Student: The target is a Knr4/Smi1-like domain-containing protein from Bacteroidales.

Target sequence: MELEFNNKSESITAKDIADVERKNKFIFPQEIKSFLLANNGGQPNKTIYTQNSQDYVVDFFLPIKSTEFEDLTYSATITDLSDIIPNTVIPFAIDPFGNYFVFDKAEGKIYFLEMEEVALSLLASDFESFISSLKKE

Starting nanobody, numbered sequentially along the chain: EVKLVESGGGLVQPGGSLRLSCAASGSSFNLYVMGWYRQTPGKQRDLVADITLFGRTYYGDSVKGRFTISRDNTKNTVYLQMNSLKPEDTAVYYCYGKRLAGPDYWGQGTQVTVSS

Here is the predicted structure of the unmutated complex.
Amino acid sequence: MELEFNNKSESITAKDIADVERKNKFIFPQEIKSFLLANNGGQPNKTIYTQNSQDYVVDFFLPIKSTEFEDLTYSATITDLSDIIPNTVIPFAIDPFGNYFVFDKAEGKIYFLEMEEVALSLLASDFESFISSLKKE
Amino acid sequence: EVKLVESGGGLVQPGGSLRLSCAASGSSFNLYVMGWYRQTPGKQRDLVADITLFGRTYYGDSVKGRFTISRDNTKNTVYLQMNSLKPEDTAVYYCYGKRLAGPDYWGQGTQVTVSS
């Protein structure tokens, strides 16, 4: 899957990912770990996920750590949302209006998390399926 | 916390132009979706324009093609360029900032009056 990114954060290591997993008590799916090692966050060149004639816009993927985007890291975002969203999901990207794309801890399924009502909508069976379906605007 | 201060409002003739500025103080300006709303007496605030963290823009139908929102993250400032102004654009214009999972912030507003 070829995504290109603007505003990527600094290079990271497997230890950096493991530190986030330990701090926040979850394990990333392997395909997400591989994605993060290649691209520590940023804005994708393919932003549109379409399902049932509805478009979802992926504006920014969360970095594991970032000096420029400190408040948009996985740990910062999980902390900000801890009392608001189900503890069964982990955010990995944001849309333009403050909604999230999340994966569930149990199976790695991909959902859209609508923040006004805290509602989950299933988008894809796994991260690779989600990423491979992204289109340019 | 963020403090928002608008400037650039005033009186202008129909067909004229104005540029509004909104200076933000506080940390993490980069994390805010910024925007402009306007309000006439007796009505609720209407969206004029939004700009996301990384520059996606959204406009109310009545201003598309005439108004342009932009941001300069190095100056912590959002701009609204208003061209081809009409009397119905007369309103108080509010700068607005929203951070993901946080409170909304509003400026105190700046009056724009379009009249001959």

Tutor: None of these binders has been made or assayed, so the structures and binding effects are all predictions.

Student: The first variant is N30I+L100V. Binder N30 in CDR1 has no steady target contact, while L100 in CDR3 rests against target I94, G98 and Y100. What happens?

Tutor: Computed binding goes up, and this becomes the running best. The pose shifts: I30 meets target L72, and V100 meets target M115. Binder T52 and L53 gain target F97, and L53 also reaches I94, while binder S28 and L31 lose contacts with target D71. Added hydrophobic packing probably helps, though this variant cannot separate the two edits.

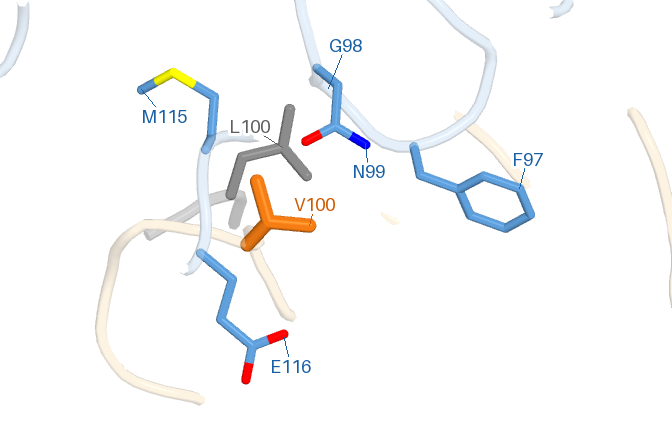
L100V near target F97, G98, M115 and E116, with the old binder overlaid on the new pose, the old side chain gray, the new one orange and target residues blue. These views use one predicted model apiece and draw its polar contacts as dashes; the text follows the consensus of the predictions, so the two can differ.

Student: Binder S28 in CDR1 now only grazes target D71. What does S28K do?

Tutor: The calculation favors it, so K28 joins the running best. The lysine lies along target D71 and forms a salt bridge with D80. Binder V100 gains target E116, while binder L31 loses target L72. A long, positive side chain seems well suited to this acidic patch.

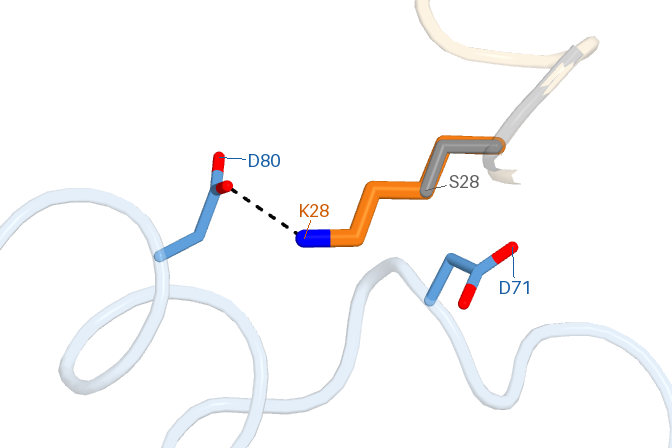
S28K beside target D71 and D80.

Student: And K98R in CDR3, where the binder's lysine has no lasting contact with the target?

Tutor: Computed binding is essentially unchanged, and the running best keeps K98. Arginine finds no steady partner either, which may be why exchanging one positive residue for another matters little.

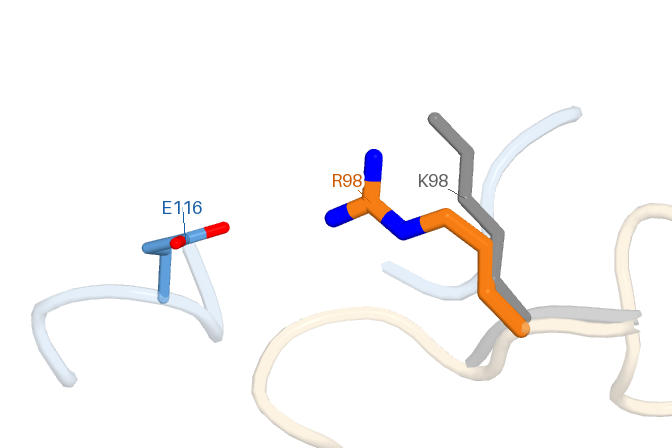
K98R with target E116.

Student: What about K28I, replacing the lysine that touches target D71 and pairs with D80?

Tutor: It is strongly disfavored by the calculation. I28 makes no steady contact, and the pose moves. Binder Y32 picks up target I94, but binder T52 loses target F97, and binder L53 loses both target I94 and its backbone hydrogen bond to P96. The lysine's charge may help hold the whole arrangement in place.

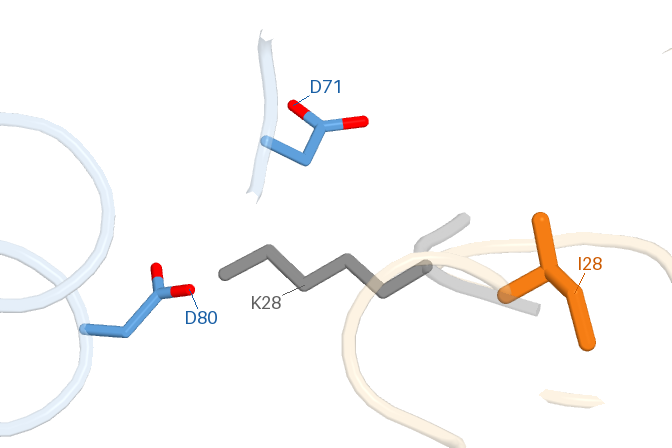
K28I with target D71 and D80.

Student: Binder L53 in CDR2 sits against target I94 and F97, and its backbone hydrogen-bonds to that of P96. How does L53W fare?

Tutor: Computed binding goes down sharply. In a shifted pose, tryptophan merely brushes target F69. Binder K28 loses its salt bridge, and binder V33 and T52 come off target F97. The double ring is probably too large for the space leucine occupies.

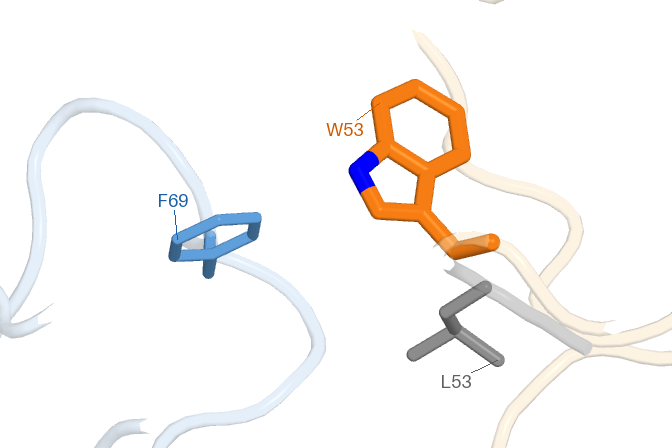
L53W near target F69, with the old binder superimposed on the new pose.

Student: K28F+R56K changes the binder's partner for target D71 and D80, along with R56 in CDR2, which touches target P96 and forms salt bridges with D59 and E137. What is the result?

Tutor: The calculation heavily disfavors the pair. F28 lies against target D71 and D80, with a backbone hydrogen bond to D71, but cannot form a salt bridge. K56 has no steady contact despite its charge. Binder I30 and L31 gain packing, while L53 loses its backbone bond. Lost charge pairing at either site could explain the drop.

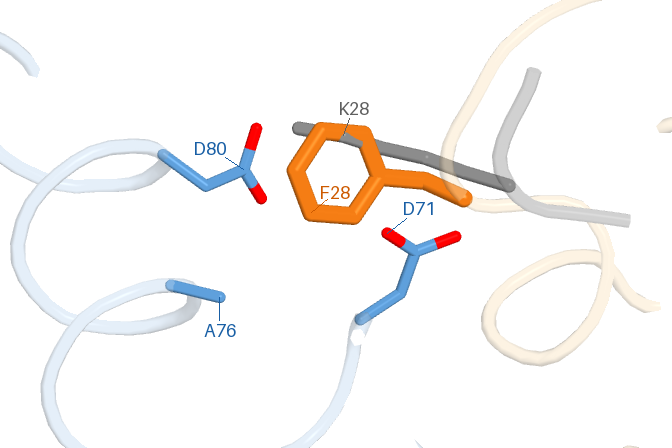
K28F beside target D71, A76 and D80.

Student: What of R56S+Y58D? Binder R56 has those same salt bridges, and binder Y58 leans on target F97.

Tutor: Computed binding falls a long way. Neither S56 nor D58 holds a contact with the target. Serine is too short and uncharged to replace arginine, and aspartate offers no ring for F97, so both edits may contribute.

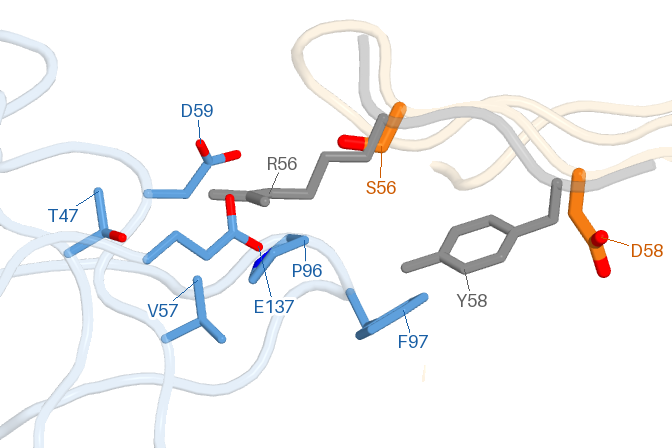
R56S+Y58D with target D59, P96, F97 and E137.

Student: Next is F54L+R99Y. Binder F54 in CDR2 contacts target Q43, D59, F60 and L72, and binder R99 in CDR3 has a salt bridge to target D80.

Tutor: This variant is strongly disfavored. L54 retains only target Q43 and F60, and Y99 offers D80 a hydrogen bond in place of the salt bridge. Binder L53 loses its backbone bond, and both it and V100 leave target F97, although binder I30 and L31 gain contacts. Reduced packing and the missing charge are both plausible causes.

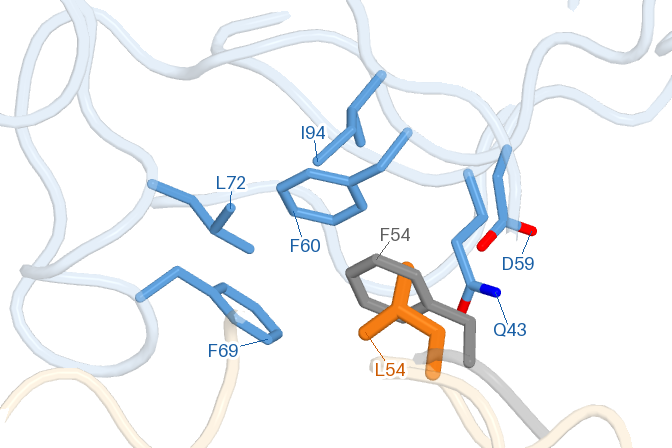
F54L among target Q43, D59, F60 and L72.

Student: How about L53V, at the leucine that meets target I94, P96 and F97?

Tutor: Computed binding drops steeply. V53 only skims target P96, and new contacts from binder I30 and L31 to target F69 and L72 do not compensate. With tryptophan also disfavored, the site appears to need leucine's particular size and shape.

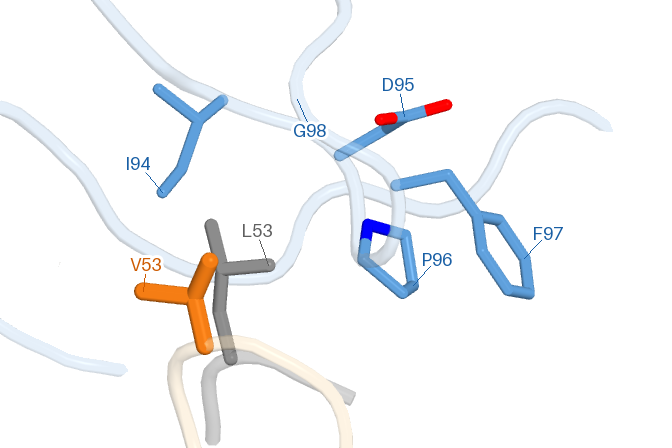
L53V alongside target I94 through G98.

Student: Binder T52 in CDR2 rests on target P96 and F97. What does T52Y give?

Tutor: The calculation disfavors it by a wide margin. Y52 keeps only target F97. Binder V33 and L53 lose F97, and L53's backbone bond goes too, despite added contacts at binder K28 and L31. The bulky ring may crowd its neighbors away from this target loop.

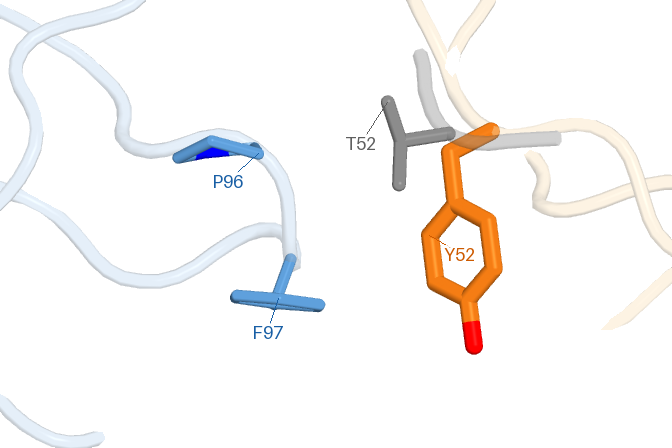
T52Y with target P96 and F97.

Student: And R56Y+V100M? Binder R56 pairs with target D59 and E137 and touches P96, while binder V100 touches target F97, M115 and E116.

Tutor: Computed binding goes down, so the running best stands. Y56 stays against target P96 without the salt bridges, and M100 retains only target M115. Either loss could be responsible.

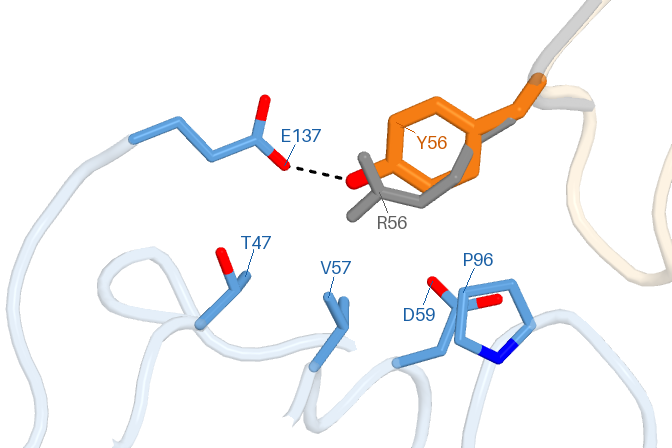
R56Y near target D59, P96 and E137.

Student: What does T52L do to the threonine's position against target P96 and F97?

Tutor: It is favored by the calculation, and L52 is carried into the running best. Leucine touches the same two residues. Binder L31 regains target L72 and binder F54 gains target I94, while binder V100 leaves target F97. A flexible, nonpolar side chain likely matches the proline and phenylalanine rings better than polar threonine, without tyrosine's bulk.

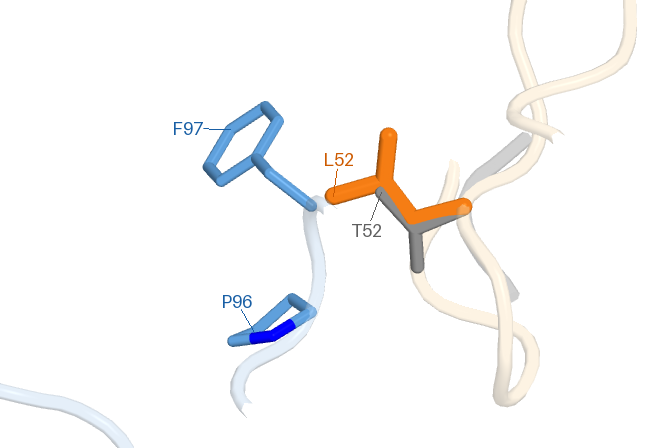
T52L against target P96 and F97.

Student: Binder L31 in CDR1 is now against target L72. What happens with L31I?

Tutor: Computed binding goes down markedly. I31 has no steady contact, and the pose changes. Binder F29, I30 and Y32 find new contacts, but binder K28 loses target D71 and D80, and binder L52 loses target F97. Isoleucine branches closer to the backbone, which may reshape CDR1.

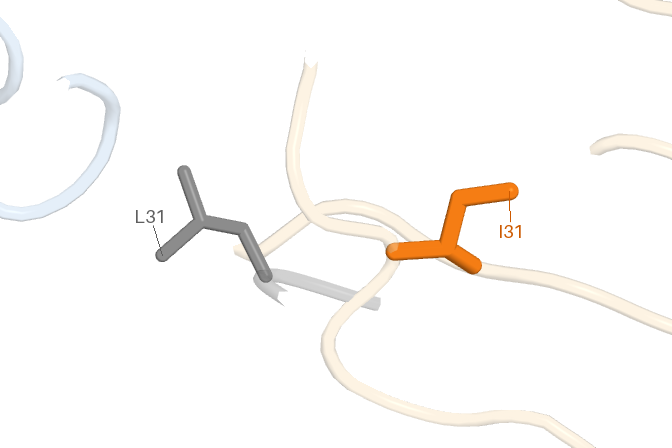
L31I, with the old binder overlaid on the new pose and no target residue near enough to draw.

Student: L31P+L52V alters that same leucine by target L72, plus the one on target P96 and F97. How does it compare?

Tutor: It is heavily disfavored. The prediction settles on no reliable pose, so contacts cannot explain the result. Proline might distort the loop and valine might pack less well, but both ideas are conjecture.

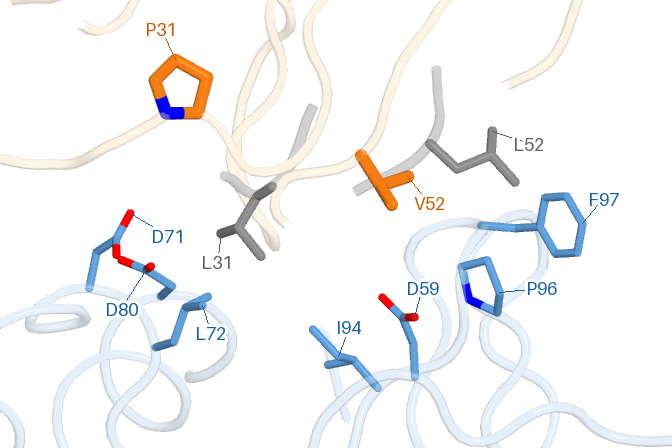
L31P+L52V with target D71, L72, P96 and F97.

Student: What about F29L+L52V? Binder F29 in CDR1 has no steady target contact, and binder L52 covers target P96 and F97.

Tutor: There is a large fall in computed binding. L29 grazes target D71, and V52 keeps only target P96. As the pose shifts, binder I30 and Y32 gain contacts, but K28 loses its salt bridge and L31 leaves target L72. Valine may lack reach, or F29 may support CDR1 from within; neither edit appears alone.

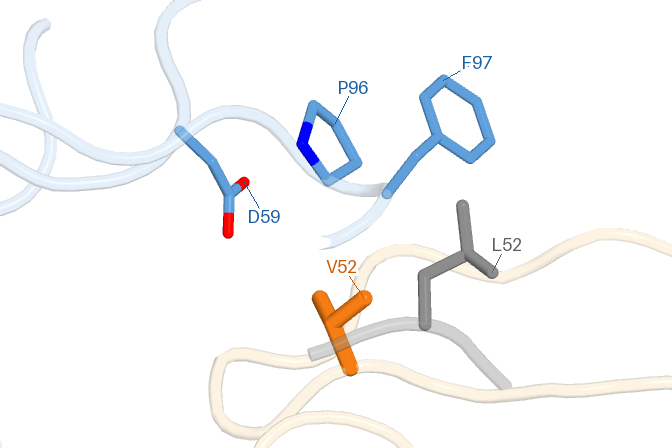
L52V near target D59, P96 and F97.

Student: Binder V100 now sits against target G98 and M115. What does V100L, restoring the starting residue, do?

Tutor: The calculation strongly disfavors it. Binder L100 touches target G98 and Y100 but loses M115. This single edit shows that valine is preferred in the running best, perhaps because its compact shape fits better between target G98 and M115.

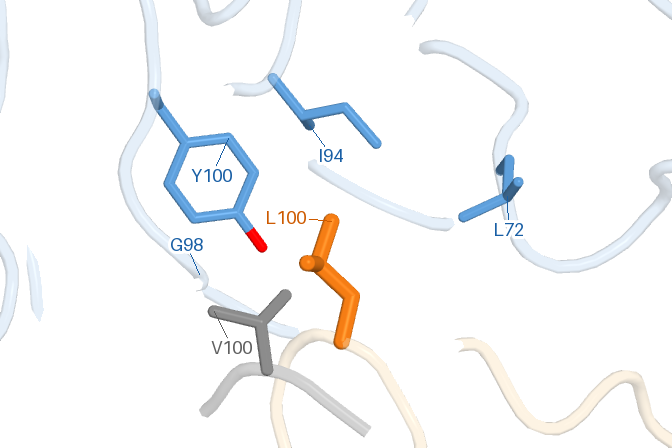
V100L with target L72, I94, G98 and Y100, the old binder superimposed on the new pose.

Student: Which design comes out best overall?

Tutor: The one carrying S28K+N30I+T52L+L100V. Its computed binding is far above that of the starting nanobody, and its interface is predicted with confidence.

Final sequence: EVKLVESGGGLVQPGGSLRLSCAASGSKFILYVMGWYRQTPGKQRDLVADILLFGRTYYGDSVKGRFTISRDNTKNTVYLQMNSLKPEDTAVYYCYGKRVAGPDYWGQGTQVTVSS

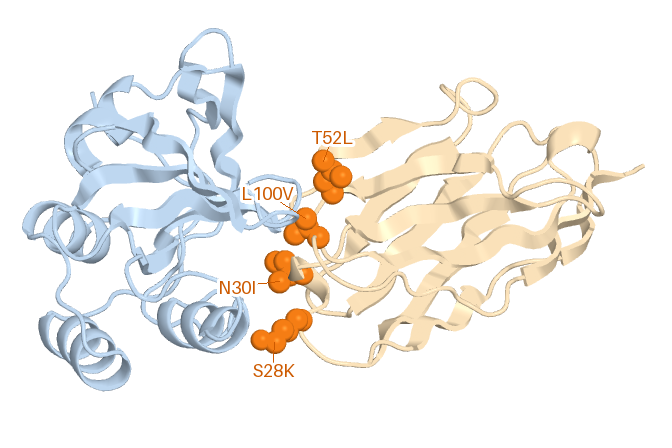
The whole final complex, with the target pale blue, the binder pale orange and side chains that differ from the start as orange spheres.

Student: So what does this target want from a binder?

Tutor: The predictions favor a closely fitted hydrophobic center flanked by positive charges. Binder L52 and L53 cover the target's I94, P96 and F97, with a backbone hydrogen bond from L53 to P96. Aromatic binder F54 spans target D59, F60, L72 and I94. Binder I30 and L31 add nonpolar packing around target L72, and compact binder V100 fits against target G98 and M115.

Around that center, the predictions favor long, basic side chains: binder K28 and R99 for target D80, and binder R56 for target D59 and E137. The evidence for I30, F54, R56 and R99 is less direct, since those binder positions change only alongside other edits.

They argue against removing those charges, putting large rings at binder positions 52 or 53, or shortening L53 to valine. Even swaps that look conservative, such as L31I and V100L, sharply lower computed binding, so shape appears to matter alongside hydrophobicity.